# Mutating a minibinder against bacteriocin-protection protein

The target is bacteriocin-protection protein, or possibly one domain of it.

Target sequence: MEVGETLLVESPEAWRTWLERHHRAKREIWLITFKKGSGGRSLDYDSTLNEAICFGWIDGMIKGVDATHYVARWSPRRPRGNWTEGNLARARQLYAAGRMTPAGIASLPAGTLDAS

Starting binder sequence: SKEERKKLLKEIMKALEKVYEEAKKKGDKDFKNQAIFAVIDVVEENKGKVKITKKDLEEVVKYIKKKGMLSPGSLNDFKSQLENKIEFDDQ

Computed backbone of the complex, before any changes:
Amino acid sequence: MEVGETLLVESPEAWRTWLERHHRAKREIWLITFKKGSGGRSLDYDSTLNEAICFGWIDGMIKGVDATHYVARWSPRRPRGNWTEGNLARARQLYAAGRMTPAGIASLPAGTLDAS
Amino acid sequence: SKEERKKLLKEIMKALEKVYEEAKKKGDKDFKNQAIFAVIDVVEENKGKVKITKKDLEEVVKYIKKKGMLSPGSLNDFKSQLENKIEFDDQ
Repeated sequence: MEVGETLLVESPEAWRTWLERHHRAKREIWLITFKKGSGGRSLDYDSTLNEAICFGWIDGMIKGVDATHYVARWSPRRPRGNWTEGNLARARQLYAAGRMTPAGIASLPAGTLDAS
Repeated sequence: SKEERKKLLKEIMKALEKVYEEAKKKGDKDFKNQAIFAVIDVVEENKGKVKITKKDLEEVVKYIKKKGMLSPGSLNDFKSQLENKIEFDDQ
């Protein structure tokens, strides 16, 4: 798999803004992630994942670029894609916090938000 | 080659031990995530020499289990995340 368009985001707000504008039209984005100790700044994994879930996006392949950073692929979830229990719990927390978009909610497995 | 594959696995296990010992000293609860990225670092550094297989990942998982580095649930998540993030050789 070849690396496509890359993007550096340094805050959850910048990443969310990109998703708001592009989550329907783009098929992927490769986020630049700096290695520990490299001196570079990039958004942490948990913050990146939280915003992605809010828009029905998921992480995938990681590729090393050089000694300082990776690029990590983010893309829309496939219909009926697999969910880990950790990501379901995270999605429920994001929903309860009012952070999920309609696209994020539509990506959830049936019954995810049931009260039982 | 077989020799390069053994070296890859040894490097992965050494990196995991280092991260584990550091996490124990700090009482760091984020060991699982640090371990995931430590494996990715070694795999990507060696990509031009040897490409990791799913069998290699099973050996790493067995090692972590034998050493008691992660709970069963965390170990399952560790394996799942690496399977999703790493490009494996066909086996």

All structures and binding effects here are computed rather than measured, and could be mistaken.

## Trial 1: N33→T

The modeled complex suggests that N33→T tightens binding relative to the starting design. The starting binder has no reliable placement on the target, whereas the mutant settles with T33, in its second helix, against target Y45. Threonine's methyl group may suit that aromatic ring better than asparagine's polar amide does. This variant becomes the current lead.

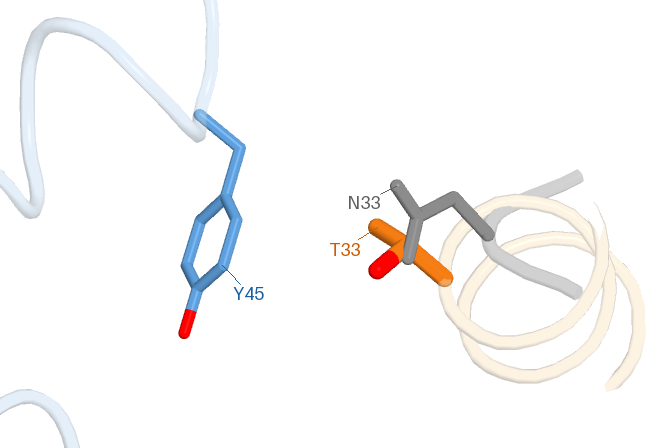
N33→T beside target Y45, with the old side chain in gray, the new one in orange and target residues in blue. Here and below, any dashes link polar atoms that lie close in one sampled model; the text follows the consensus of the predictions, so the two can differ.

## Trial 2: D77→N + N84→I + I86→Y + E87→D

Modeled together, these mutations appear to impair binding severely. In the lead, binder D77 grazes target T84, while binder N84 and I86 brush the target strand around M61. Binder E87 does more, lying against target M61, hydrogen-bonding to the backbone of M1 and forming a salt bridge with K63. A shorter aspartate may not reach these partners, but the mutant cannot be placed reliably and no single mutation can be blamed. None is kept.

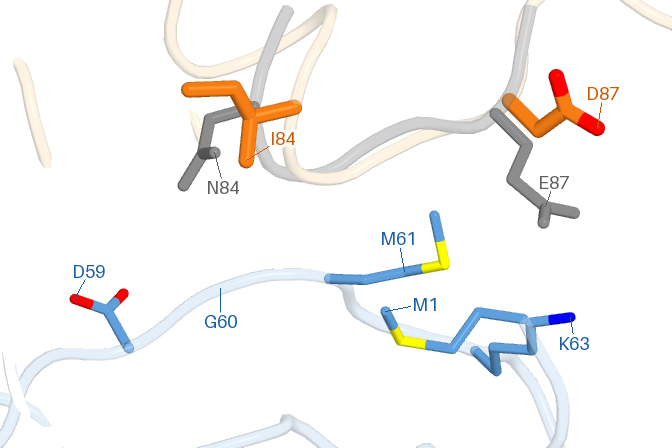
N84→I and E87→D, with target M1, D59, G60, M61 and K63.

## Trial 3: K85→Y

For K85→Y, predicted affinity falls sharply. Binder K85, in the fourth helix, forms a salt bridge with target D59, rests on target I62 and makes a backbone hydrogen bond with it. Tyrosine replaces a flexible, positively charged chain with a neutral ring, which probably explains why the binding mode becomes uncertain. K85 stays.

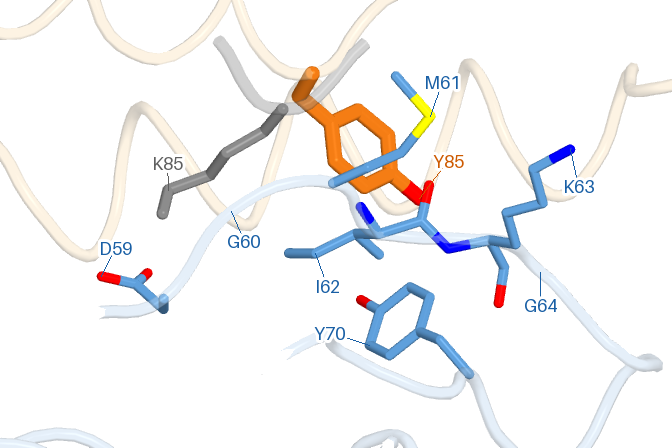
K85→Y laid onto the lead's pose, with target D59 through G64 and Y70.

## Trial 4: D77→Y

The model suggests that D77→Y loosens binding compared with the current lead. Binder D77, also in the fourth helix, only skims target T84, yet with tyrosine there the complex has no dependable arrangement. The ring may be too bulky, though so faint a contact explains little. Aspartate is retained.

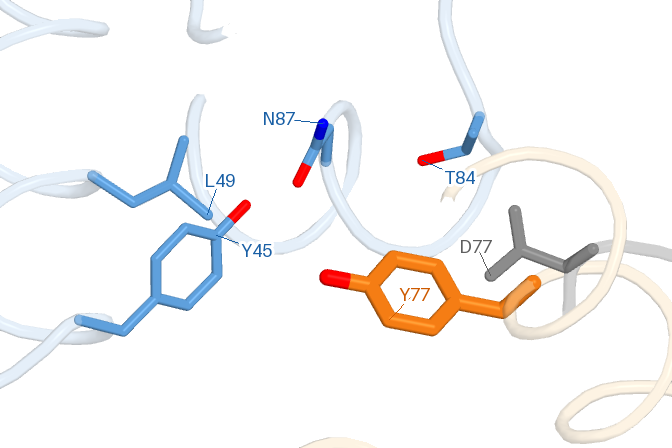
D77→Y among target Y45, L49, T84 and N87.

## Trial 5: E44→K

When E44→K is modeled, it appears to weaken binding greatly. Binder E44, in the second helix, hydrogen-bonds to the backbone of target G64. Lysine cannot accept a hydrogen bond as glutamate does, and it brings positive charge toward a strand that already carries target K63. Either could contribute to the loss of a defined pose, and the mutation is dropped.

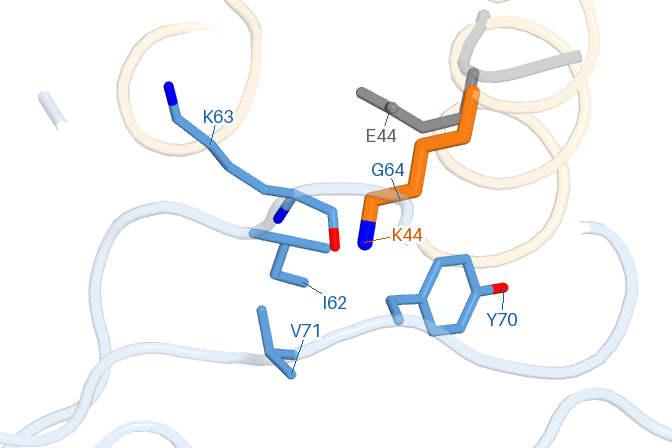
E44→K laid onto the lead's pose, with target I62, K63, G64, Y70 and V71.

## Trial 6: D30→E + K85→F

With D30→E + K85→F, predicted affinity drops steeply. Binder D30 sits in a loop near the like-charged target D46, and glutamate keeps that charge. Phenylalanine at 85, like tyrosine earlier, cannot form the salt bridge to target D59, and again no clear complex emerges. The parallel points to position 85, although D30→E is not tested alone. The lead is unchanged.

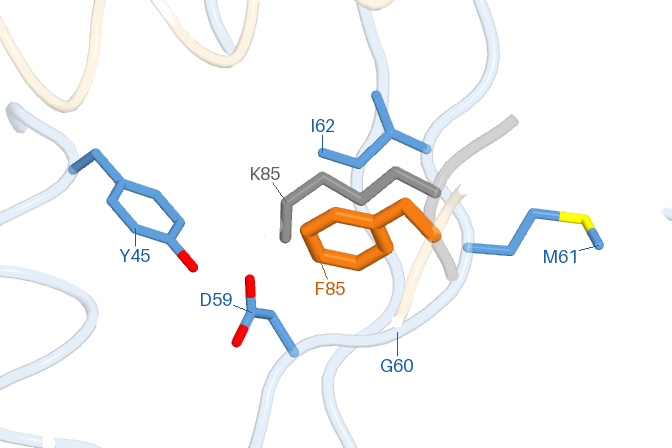
K85→F with target Y45, D59, G60, M61 and I62.

## Trial 7: D56→Q

The calculations suggest that D56→Q loosens binding. Binder D56 lies in the third helix with no lasting hold on the target, so the contacts do not explain why the mutant's placement becomes uncertain. D56 remains.

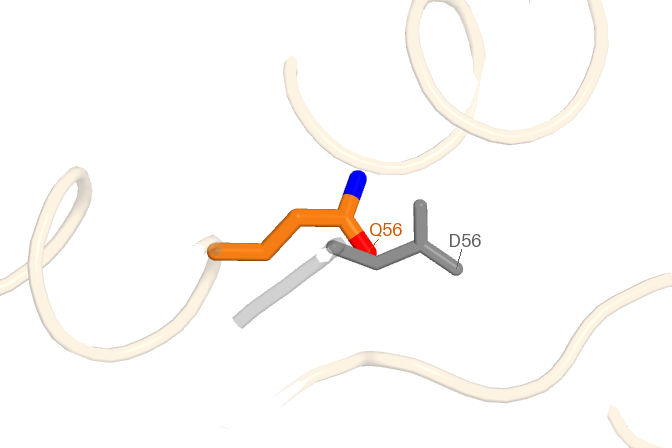
D56→Q, with no target residue near enough to draw.

## Trial 8: Q81→E

Modeled on the current lead, Q81→E appears to enhance binding. Binder Q81 just reaches target Y45, and E81 makes only glancing contact with Y45 and T84. The larger change is one helical turn away, where binder D77 now rests against target E85 and hydrogen-bonds to the backbones of target E85 and G86.

Backbone NH groups near the start of a helix are good partners for a carboxylate, so the benefit may come indirectly, through better seating of D77. It pays to inspect a mutation's neighbors too. E81 joins the lead.

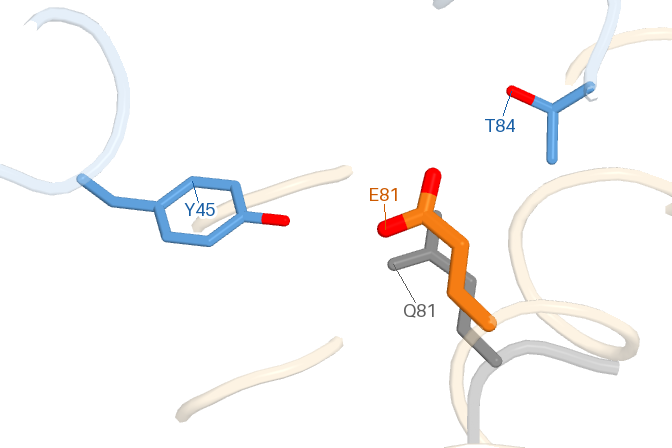
Q81→E beside target Y45 and T84.

## Trial 9: I52→P

For I52→P, predicted affinity stays about level. Neither side chain in this binder loop engages the target. Binder D30 is no longer close to the like-charged target D46, but that brings no evident benefit. The lead keeps I52.

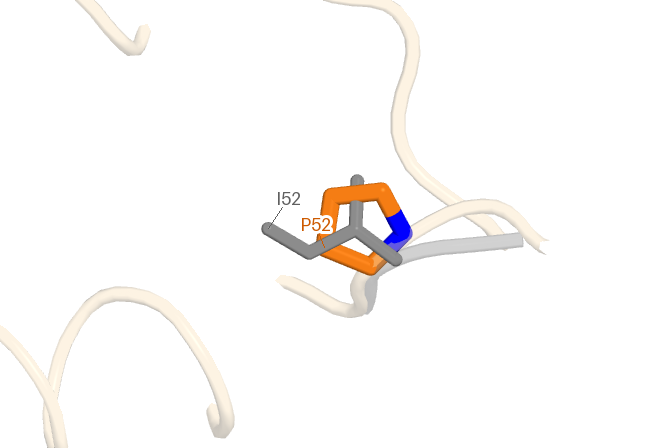
I52→P, with no target residue within drawing range.

## Trial 10: F37→M + E44→R + G73→N + E81→L

The modeling suggests that this combination loosens binding drastically. In the lead, binder F37 lies against target Y45 and I62, E44 holds target G64, and G73 and E81 make light contacts. The mutant, which finds no settled position, gives up an aromatic ring and the recently gained glutamate. Arginine at 44 also repeats the charge reversal of trial 5, making it one suspect among several. The set is discarded.

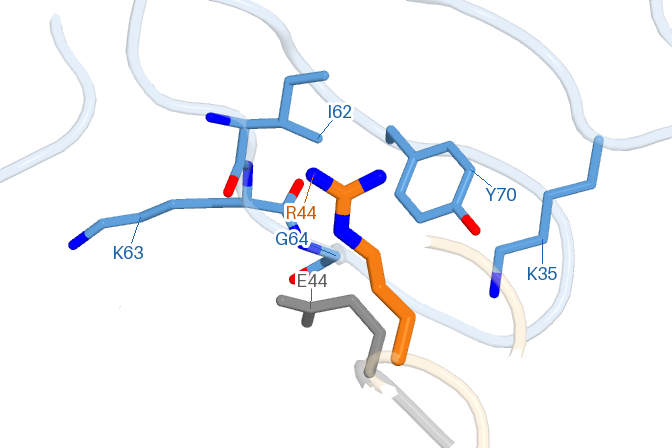
E44→R laid onto the lead's pose, with target K35, I62, K63, G64 and Y70.

## Trial 11: E44→M + Y63→F + S80→V + L82→M

Modeled as a group, these mutations appear to enhance binding. Binder M44 gives up glutamate's hydrogen bond to target G64, nestles against target I62 and Y70, and makes a backbone hydrogen bond to target K35. Binder V80 sits firmly on target T84, which serine only grazed. Binder positions 63 and 82 stay out of steady contact.

Elsewhere, binder K47 meets target D66 and binder E87 regains its salt bridge with target K63, while binder F37 leaves target I62 and binder D41 loses a hydrogen bond to target Y70. Better nonpolar contact at 44 and 80 is a plausible cause, but neither is isolated. All four mutations are carried forward.

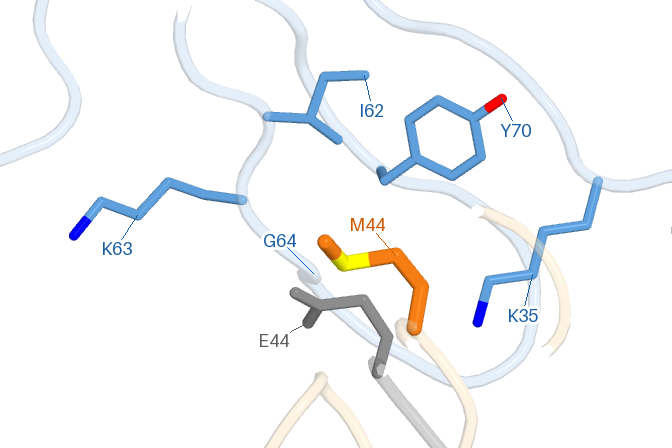
E44→M with target K35, I62, K63, G64 and Y70.

## Trial 12: M44→L + E58→D

With M44→L + E58→D, predicted affinity rises. Binder L44 lies against target G64 and Y70, without methionine's contacts to K35 and I62. Binder I40 also parts from target Y70, and binder K47 from target D66. Binder position 58 has no persistent contact before or after.

Branched, less flexible leucine may fit the surface over G64 more snugly, but the contacts do not clearly account for the gain, and D58 may contribute. Both mutations enter the lead.

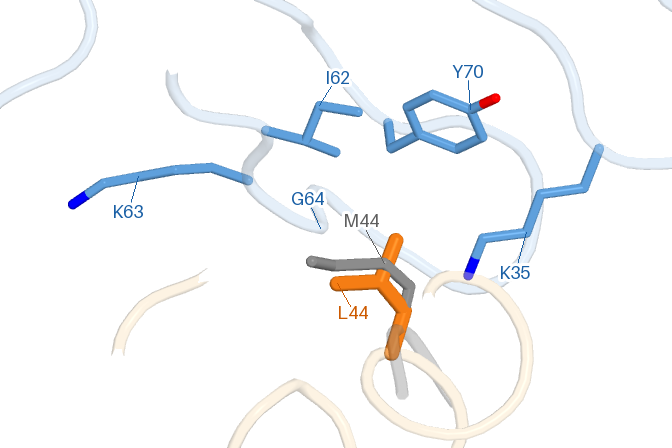
M44→L with target K35, I62, K63, G64 and Y70.

## Trial 13: K32→G

The modeled complex suggests that K32→G does little to binding. Binder K32, in the second helix, only brushes target G86. Glycine loses that touch, and binder E81 comes near the like-charged target D59, with no clear net effect. The lead retains K32.

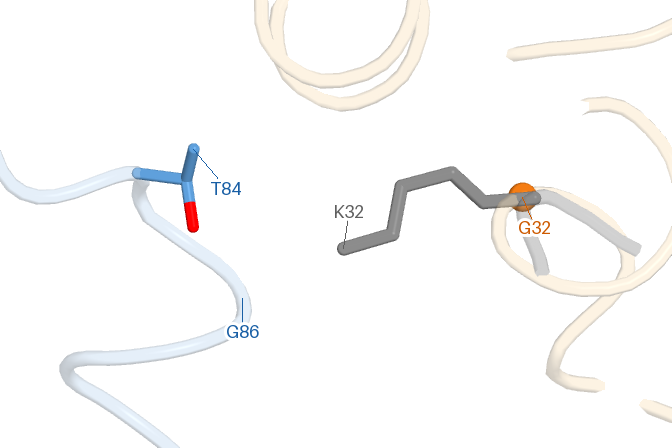
K32→G near target T84 and G86.

## Trial 14: I86→V

When I86→V is modeled, it appears to leave binding essentially unaffected. Both side chains in this binder loop skim target M61, so isoleucine's extra carbon seems to add little. I86 stays.

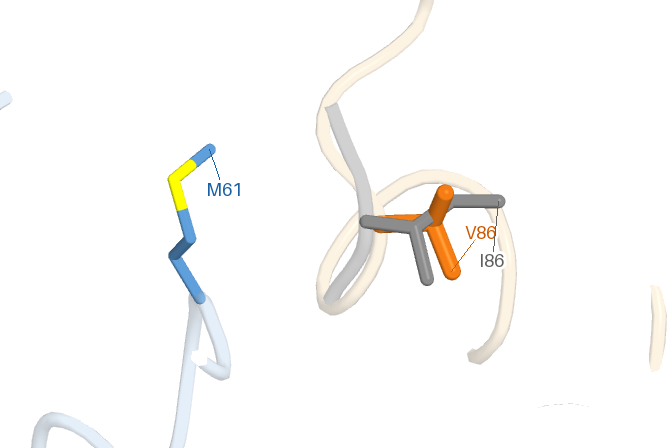
I86→V beside target M61.

## Trial 15: K18→E

For K18→E, predicted affinity hardly moves. This position in the binder's first helix has no steady target contact with either residue, which probably explains why reversing its charge is tolerated. The mutation is not adopted.

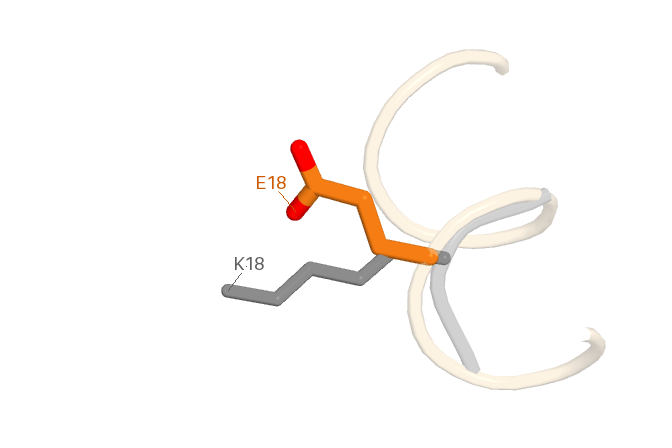
K18→E, with no target residue close enough to show.

## Trial 16: F37→K

The model suggests that F37→K loosens binding substantially. Binder F37 rests on target Y45, whereas lysine finds no lasting partner. Binder T33 loses Y45 as well, and binder L44 shifts from target G64 to I62. The phenyl ring therefore seems to help position the whole second helix, and it is kept.

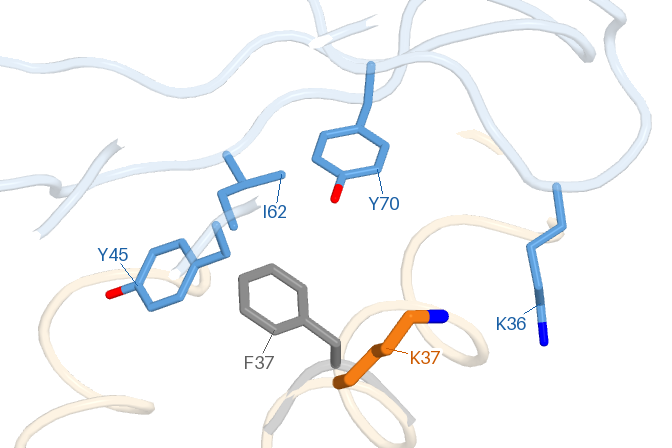
F37→K with target K36, Y45, I62 and Y70.

## Trial 17: F37→M + L44→R + G73→H + E87→K

Modeled together, these mutations appear to impair binding heavily. They remove the binder's ring from target Y45, put a charge where L44 covers target G64 and Y70, and add bulk where G73 skims target E85. Binder E87, the salt-bridge partner of target K63, also takes on a like charge. Any of these could explain the lack of a well-defined complex, and none is kept.

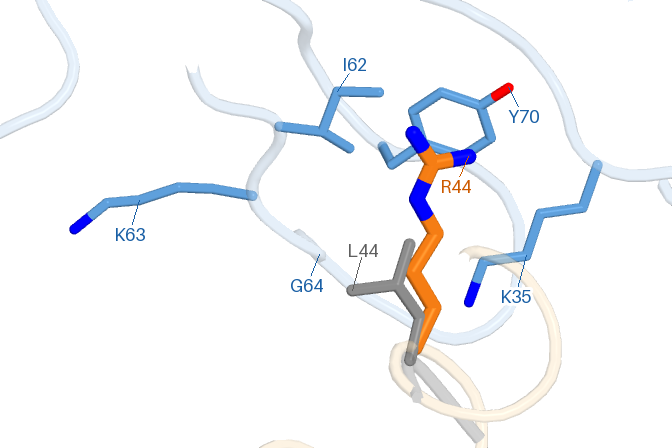
L44→R laid onto the lead's pose, with target K35, I62, K63, G64 and Y70.

## Trial 18: F37→G + I40→A + D77→N + V80→I

With this set, predicted affinity falls a long way. Glycine and alanine strip away the binder side chains that cover target Y45 and I62. Asparagine neutralizes binder D77, which bonds to the backbone of target E85 and G86, and isoleucine enlarges the group resting on target T84. The mutant cannot be positioned with confidence, and the causes cannot be separated. The lead stands.

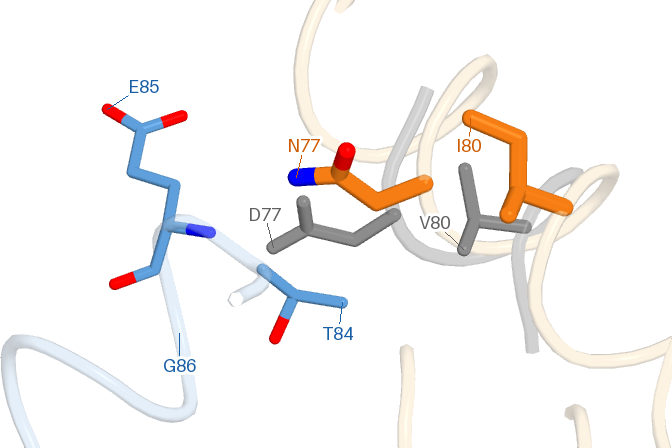
D77→N and V80→I with target T84, E85 and G86.

## The resulting design

The best design overall comes from trial 12 and carries N33→T + E44→L + E58→D + Y63→F + S80→V + Q81→E + L82→M. It is predicted to bind far better than the starting design, with a well-defined interface.

Final binder sequence: SKEERKKLLKEIMKALEKVYEEAKKKGDKDFKTQAIFAVIDVVLENKGKVKITKKDLDEVVKFIKKKGMLSPGSLNDFKVEMENKIEFDDQ

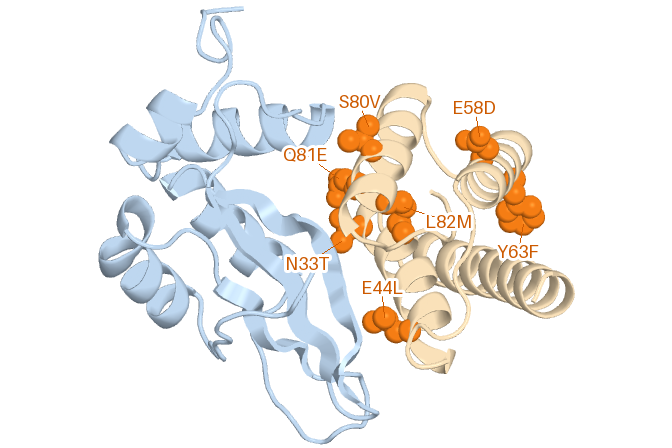
The whole final complex, with the target in pale blue, the binder in pale orange and side chains that differ from the start as orange spheres.

## What this target wants from a binder

Along the binder's second helix, the predictions favor a largely nonpolar face: threonine at 33 and phenylalanine at 37 against target Y45, isoleucine at 40 on target I62, and leucine at 44 over target G64 and Y70.

Along the fourth helix and the following loop, they favor more specific polar pairing. Binder D77 offers a carboxylate to the backbone of target E85 and G86, apparently helped by binder E81, while binder V80 covers target T84. Binder N84 and K85 make backbone hydrogen bonds with target M61 and I62. Positive charge at binder 85 meets target D59, and negative charge at binder 87 meets target K63.

The predictions disfavor positive charge at binder 37 or 44, aromatic replacements for K85, tyrosine at 77 and, for unclear reasons, glutamine at 56. Support for the particular side chains at 40, 80, 84 and 87 is less direct, since they change only alongside other mutations. Binder positions 18, 32, 52 and 86 tolerate the substitutions tried, with no predicted gain.